Fitting a nanobody to a Beggiatoa peptidase domain

The site on this Beggiatoa protein, a peptidase S24/S26A/S26B/S26C domain-containing protein, poses a mixed chemical problem. Its strands carry aromatic and aliphatic side chains beside threonines and lysines, with polar loops nearby. A binder must cover the greasy parts while giving partners to any polar groups it buries. Every structure and binding effect described here is computed, not measured.

Target sequence: MSEPSTFFWLTMTSGSMMPLMPPQAKIGVHVIAKTALQMGDIAVFIAENKLIAHRVLRIETDGFWQCGDTNLSASKILYAQLIGKVEQIQTVKNTRFLKKSVYLQRSIARCNHFIVRLYPRYPRFSLFLHHLKYYVLKGLFH

Starting nanobody: QVQLQESGGGLVQAGGSLRLSCAASGSTEIPGTVGWYRQAPGKQREFVAISYEDLQGFAGSVKGRFTISRDNAKNTVYLQMNSLEPEDTAVYYCNVDTRTGEYWGQGTQVTVSA

Predicted complex (target, then binder):
Amino acid sequence: MSEPSTFFWLTMTSGSMMPLMPPQAKIGVHVIAKTALQMGDIAVFIAENKLIAHRVLRIETDGFWQCGDTNLSASKILYAQLIGKVEQIQTVKNTRFLKKSVYLQRSIARCNHFIVRLYPRYPRFSLFLHHLKYYVLKGLFH
Amino acid sequence: QVQLQESGGGLVQAGGSLRLSCAASGSTEIPGTVGWYRQAPGKQREFVAISYEDLQGFAGSVKGRFTISRDNAKNTVYLQMNSLEPEDTAVYYCNVDTRTGEYWGQGTQVTVSA
Repeated sequence: MSEPSTFFWLTMTSGSMMPLMPPQAKIGVHVIAKTALQMGDIAVFIAENKLIAHRVLRIETDGFWQCGDTNLSASKILYAQLIGKVEQIQTVKNTRFLKKSVYLQRSIARCNHFIVRLYPRYPRFSLFLHHLKYYVLKGLFH
Repeated sequence: QVQLQESGGGLVQAGGSLRLSCAASGSTEIPGTVGWYRQAPGKQREFVAISYEDLQGFAGSVKGRFTISRDNAKNTVYLQMNSLEPEDTAVYYCNVDTRTGEYWGQGTQVTVSA
């Protein structure tokens, strides 16, 4: 038996996923089983009385590590908190489908993971890399 | 366009229950995604619950105490609030997000007295 695909819309209210998902962007969320989540995906989950969309940095047996693209610290989320993953992003200028850029999304996650791990020990260097990453992505997501 | 109307708020003693309703009009059906949010005086609006088909999610502060149900025939979603605490005092809003718009109700006041 195949499971029906379910899909719903949310509106971004924060800049934690800039530049890819700016505030007011409409994000199309695909409801998934935990086994479909991969590093590089943008997971939608519930934490700390918030509904959050952040990038998956690492998959574990009982959950995943995540961080917003503009954030410098990661935390672990349990699969019980998972709602789904972002599949589509609509801004005033364009529509993007994340499955058309899987290698880019994975590359962003790897870069984020490196910066986050570096930040506690080398905060100035990590901030430099973080800003450089942002300006590269700003050009790519123009 | 979706028009949303919350109802069911009021004053209740701690430990009591209230049932909020979010009814949609201007469309034949609620799109399937309904969010509940609340805002206490002097605080930022916070997430309470989301409902989409069989999926439900709750903020940690209300999990186990609040439940969601819907009546598709009435185009209405309900938030059942049990074991209410004074910290649950807020204006409660329902929200519907769609591809083309974001819709909010006007809010209904819930006040929980000690």

Numbering runs sequentially along each chain, without an antibody scheme. Target residues are marked as such, and all others are the binder's. Each mutant is compared with the parent sequence, the best design so far.

1. Q: After F to Y at position 58, does the binder bind more or less avidly? A: Far less avidly, the prediction suggests. F58, in CDR2, only grazes target I46, yet the mutant has no reliable docked position. So slight a contact does not explain the loss.

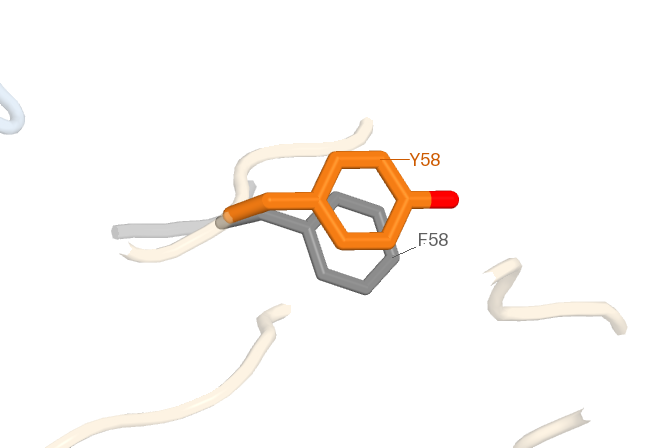
F to Y at position 58, with no target residue near enough to draw; close-ups show old side chains gray, new ones orange and target residues blue. In every panel, a dashed line is a polar contact in that particular model; a bond that most other predictions lack is treated as absent in the text.

2. Q: Could you kindly tell me whether G to A at position 57 loses or gains affinity? A: It gains predicted affinity and becomes the parent sequence. G57 in CDR2 only brushes target I46, whereas alanine rests against target I83. Its methyl group plausibly adds hydrophobic contact and steadies the loop. T33 and E46 gain hydrogen bonds to the target's W9 backbone and N49, respectively, while Y52 loses one to target F7 and the S61 backbone loses one to target N49.

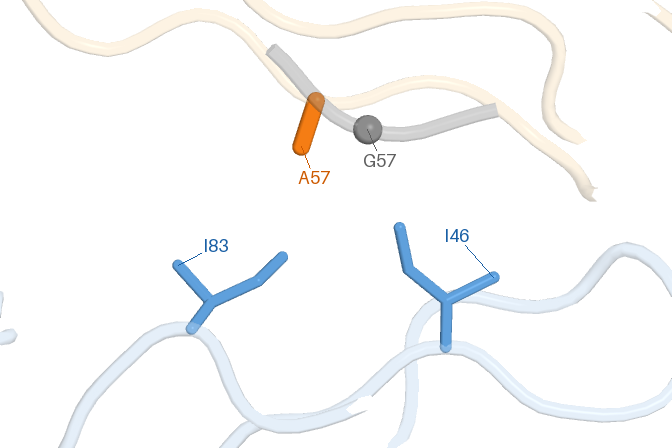
G to A at position 57, with target I46 and I83.

3. Q: Are I to L at position 50, L to I at position 55 and A to R at position 59 likely to harm binding? A: Yes, the predicted harm is severe. In the parent's CDR2, I50 meets target F8, L55 lies against target T6, F8, V31 and I83, and A59 touches target N49. The mutant cannot be placed reliably. Altered branching or arginine's bulk could spoil the fit, but their effects are inseparable here.

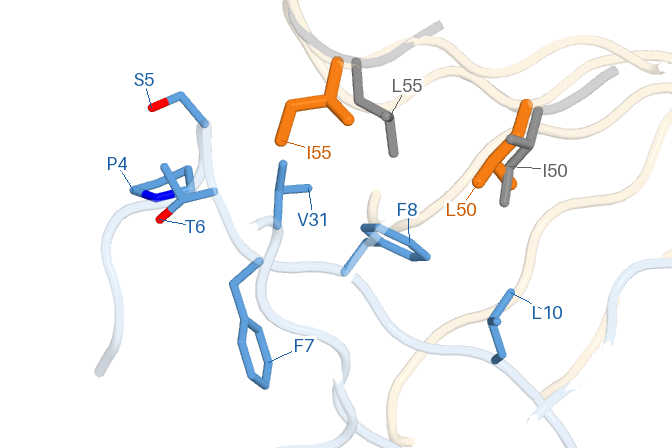
L to I at position 55 and I to L at position 50, with target residues including T6, F8 and V31.

4. Q: Does R to I at position 99 strengthen or weaken the complex? A: It weakens the modelled complex greatly. R99 in CDR3 lies against target W9, and with isoleucine no dependable binding geometry emerges. Arginine's long chain and flat, charged tip may suit the indole ring in a way that a short, branched hydrocarbon cannot.

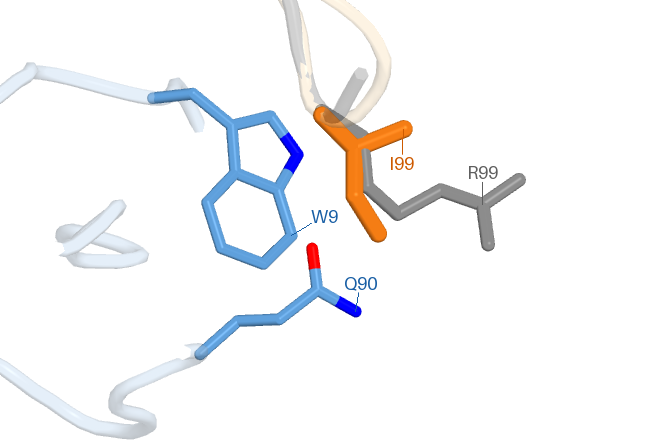
R to I at position 99, with target W9 and Q90.

5. Q: After Y to S at position 52, D to Y at position 97 and R to A at position 99, is binding more or less avid? A: Much less avid, by prediction. Y52 covers target T6 and F8, and R99 meets target W9. D97 in CDR3 touches target W9 and L10, hydrogen-bonds to target T11 and forms a salt bridge with target K26. Two large side chains and an acid vanish together, so the uncertain docking has no single identifiable cause.

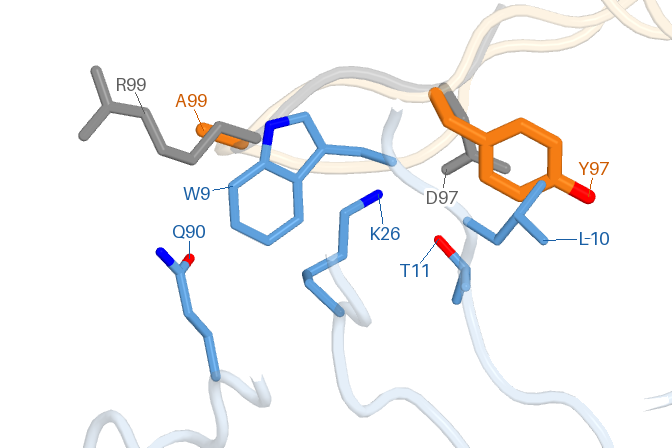
D to Y at position 97 and R to A at position 99, overlaid on the parent's pose, with target W9, T11 and K26.

6. Q: Would you please say whether I to R at position 50, A to S at position 57 and E to P at position 102 lose or gain affinity? A: They lose a great deal of predicted affinity. The original residues touch target F8, I83 and T11, respectively, and the mutant finds no convincing fit. Polar groups at two hydrophobic contacts could be responsible, as could proline constraining CDR3.

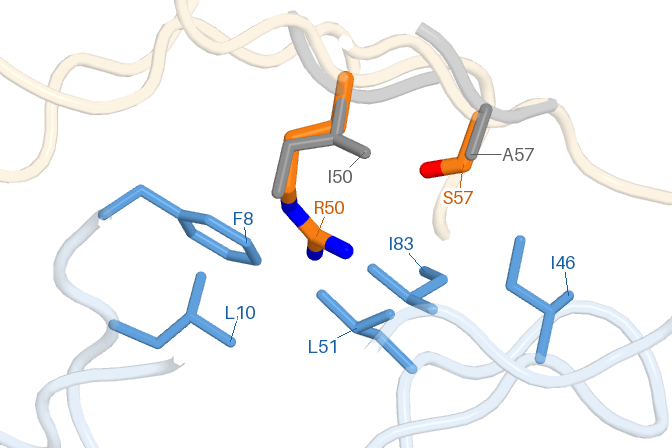
I to R at position 50 and A to S at position 57, overlaid on the parent's pose, with target F8, I46 and I83.

7. Q: Are L to I at position 55, T to N at position 98 and G to D at position 101 likely to be harmful? A: Yes, likely very harmful in the model, which cannot settle on a complex. The parent's T98 and G101 hydrogen-bond to target K26 through their backbones, which new side chains need not disturb. The change at L55, on the patch around target F8, is shared with mutant 3, making it a suspect.

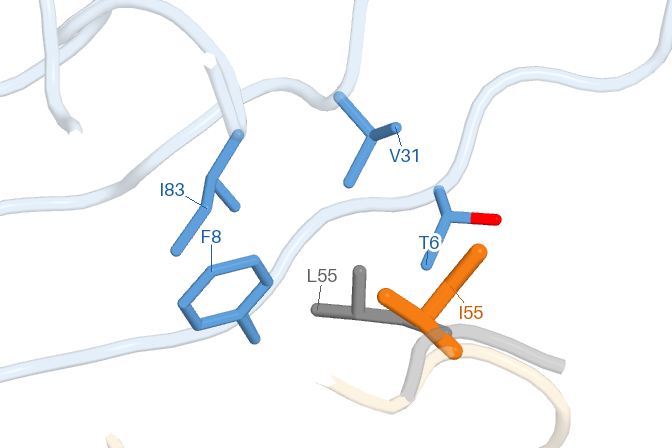
L to I at position 55, with target T6, F8, V31 and I83.

8. Q: Do Y to F at position 52, D to S at position 54 and R to M at position 99 strengthen or weaken the complex? A: They are predicted to weaken it sharply, leaving its geometry unclear. D54 has no lasting target contact. Phenylalanine keeps the ring that meets target T6 and F8 but lacks the hydroxyl, and methionine offers target W9 length without charge. Any of the three could matter.

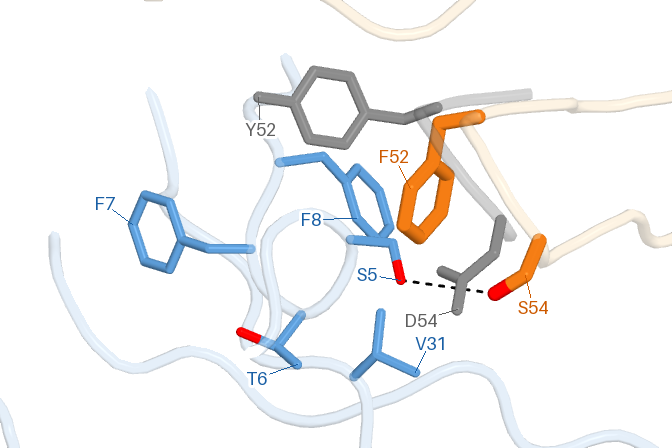
Y to F at position 52 and D to S at position 54, with target residues including T6, F7 and F8.

9. Q: After T to D at position 98, R to P at position 99 and E to D at position 102, does the binder hold on more or less avidly? A: Far less avidly, the computation suggests. These CDR3 positions contact target K26, W9 and T11 in the parent, but the mutant has no trustworthy placement. Proline removes arginine's reach and may distort the loop, though its share is unknown.

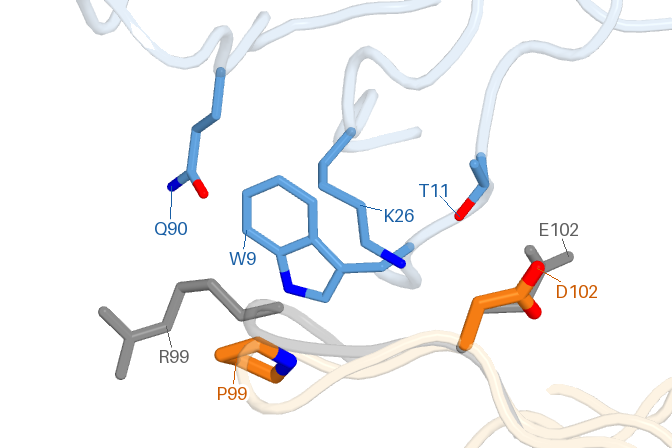
E to D at position 102 and R to P at position 99, overlaid on the parent's pose, with target W9, T11 and K26.

10. Q: I'd be grateful to know: does E to D at position 53 lose or gain affinity? A: Neither; predicted affinity is about the same, and the parent stays. E53 in CDR2 skims target T6, while the shorter aspartate hydrogen-bonds to target S5. Y52 also reaches that serine, but L55 loses target T6 and V31, so the changes may cancel.

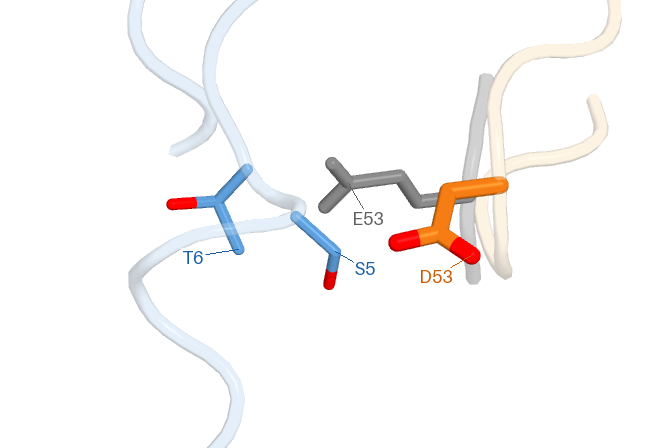
E to D at position 53, with target S5 and T6.

11. Q: Is F to Y at position 58 likely to be harmful now that A57 is present? A: Yes, it is again predicted to be very harmful. F58 still only grazes target I46, and the tyrosine mutant again docks unreliably. Perhaps the hydroxyl upsets the binder's own packing, but the contacts offer no explanation.

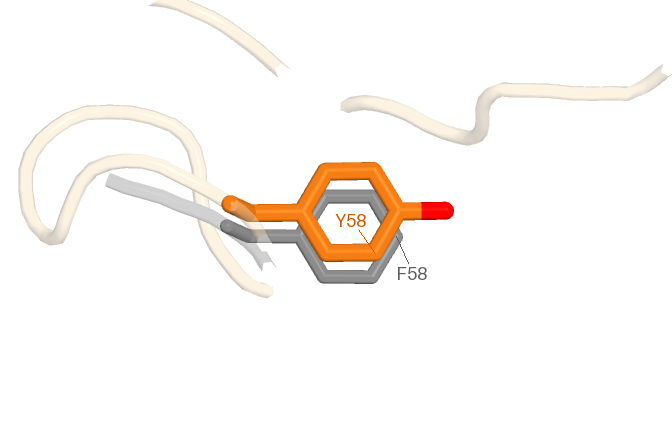
F to Y at position 58, with no target residue close enough to draw.

12. Q: Does L to I at position 55, alone, strengthen or weaken the complex? A: It greatly weakens the predicted complex, and no clear arrangement survives. Leucine nestles among target T6, F8, V31 and I83. Isoleucine is similarly greasy but branches nearer the backbone, so shape probably matters. This mutation could by itself account for mutants 3 and 7.

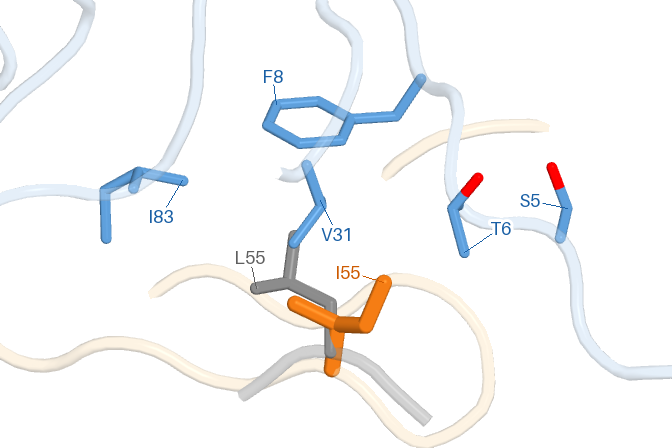
L to I at position 55, with target residues including F8, V31 and I83.

13. Q: After T to V at position 98, is binding more or less avid? A: Less avid, the model suggests. The backbone hydrogen bond to target K26 survives, and Y52 regains its bond to target F7, but E46 loses target N49 and L55 loses target T6. Valine has threonine's shape without its hydroxyl, which may help position CDR3.

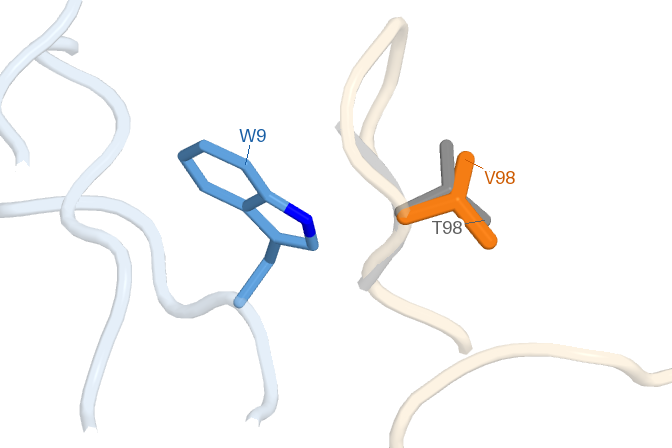
T to V at position 98, with target W9.

14. Q: Could you please tell me whether Q to K at position 56, G to D at position 101 and E to N at position 102 lose or gain affinity? A: They gain a great deal of predicted affinity, and all three enter the parent sequence. Position 56 in CDR2 makes no lasting target contact before or after. D101 keeps glycine's backbone bond to target K26, and N102 only brushes target T11 and K26, where E102 rested on that threonine. L55 loses target T6, and D97 loses target W9. The contacts do not explain the gain; shifting negative charge near the lysine may help, but no mutation can claim sole credit.

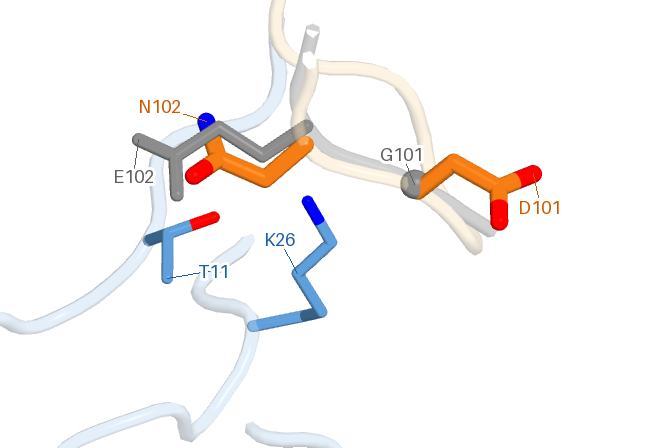
E to N at position 102 and G to D at position 101, with target T11 and K26.

15. Q: Is D to Q at position 101 likely to harm binding? A: Yes, heavy harm is predicted, although the backbone bond to target K26 remains. Aspartate may outdo both glycine and glutamine through attraction to that lysine or by shaping the loop, though no salt bridge is seen from this position.

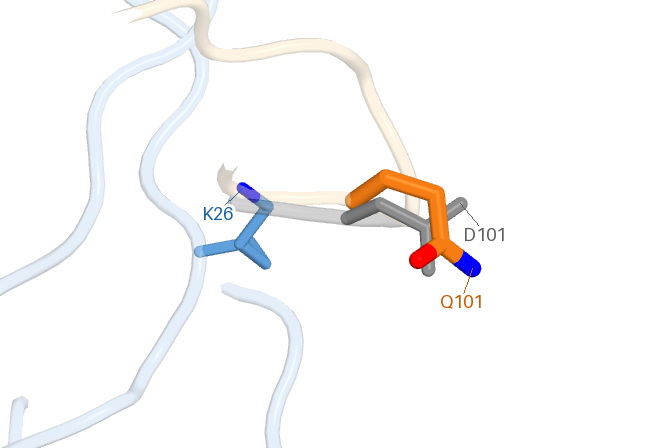
D to Q at position 101, with target K26.

16. Q: Does D to T at position 97 strengthen or weaken the complex? A: It weakens it greatly in the prediction. Threonine touches target W9, L10 and K26 but gives up aspartate's salt bridge to target K26 and hydrogen bonds to the side chain and backbone of target T11. T98 and D101 also release the lysine, and L55 leaves target I83. New contacts from N102 to target T11 and Y52 to target F7 do not compensate, suggesting that the carboxylate organizes this polar network.

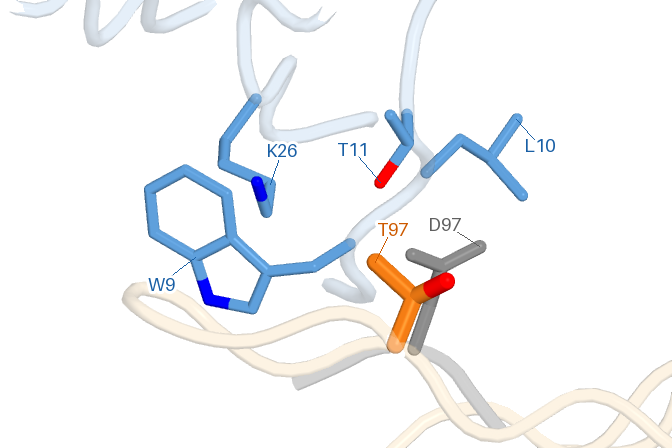
D to T at position 97, with target W9, L10, T11 and K26.

17. Q: After L to M at position 55, T to W at position 98 and T to Y at position 100, does the binder bind more or less avidly? A: Much less avidly, by prediction, with no credible docking. L55 meets target F8 and I83, T98 bonds to target K26, and T100 just brushes that lysine. Two large rings may crowd CDR3, or methionine may fit leucine's place poorly.

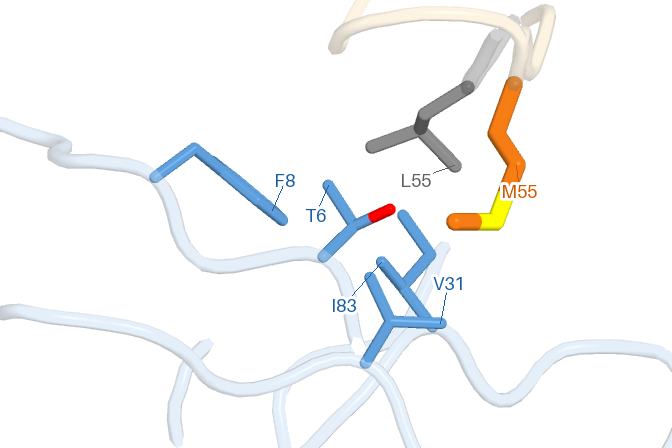
L to M at position 55, overlaid on the parent's pose, with target T6, F8, V31 and I83.

The best design is mutant 14, carrying K56, A57, D101 and N102. It is predicted to bind far better than the start, with a confidently modelled interface.

Final sequence: QVQLQESGGGLVQAGGSLRLSCAASGSTEIPGTVGWYRQAPGKQREFVAISYEDLKAFAGSVKGRFTISRDNAKNTVYLQMNSLEPEDTAVYYCNVDTRTDNYWGQGTQVTVSA

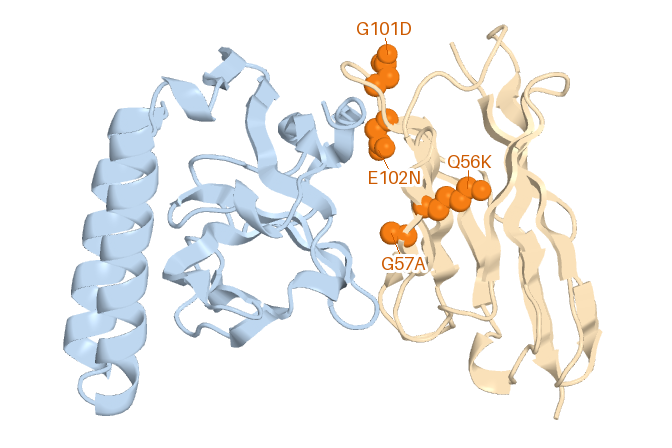
The final complex, with the target pale blue, the binder pale orange and side chains that differ from the start as orange spheres.

For this target, the predictions favor closely fitted hydrophobic cover around target F8 and I83. T33, I50, Y52 and L55 provide it, with leucine preferred to isoleucine at 55 and alanine to glycine at 57. The framework's F47 covers target I46, K50 and L51, while E46 and S61 hydrogen-bond to target N49, though these three go untested.

In CDR3, the predictions favor an acid at 97 for target T11 and K26, arginine at 99 against target W9, threonine at 98, and aspartate at 101 in the company of K56 and N102. Position 53 accepts either acid. They disfavor neutral replacements for D97 or D101, isoleucine at 99, valine at 98 and tyrosine at 58, a reminder that even conservative swaps can be costly here.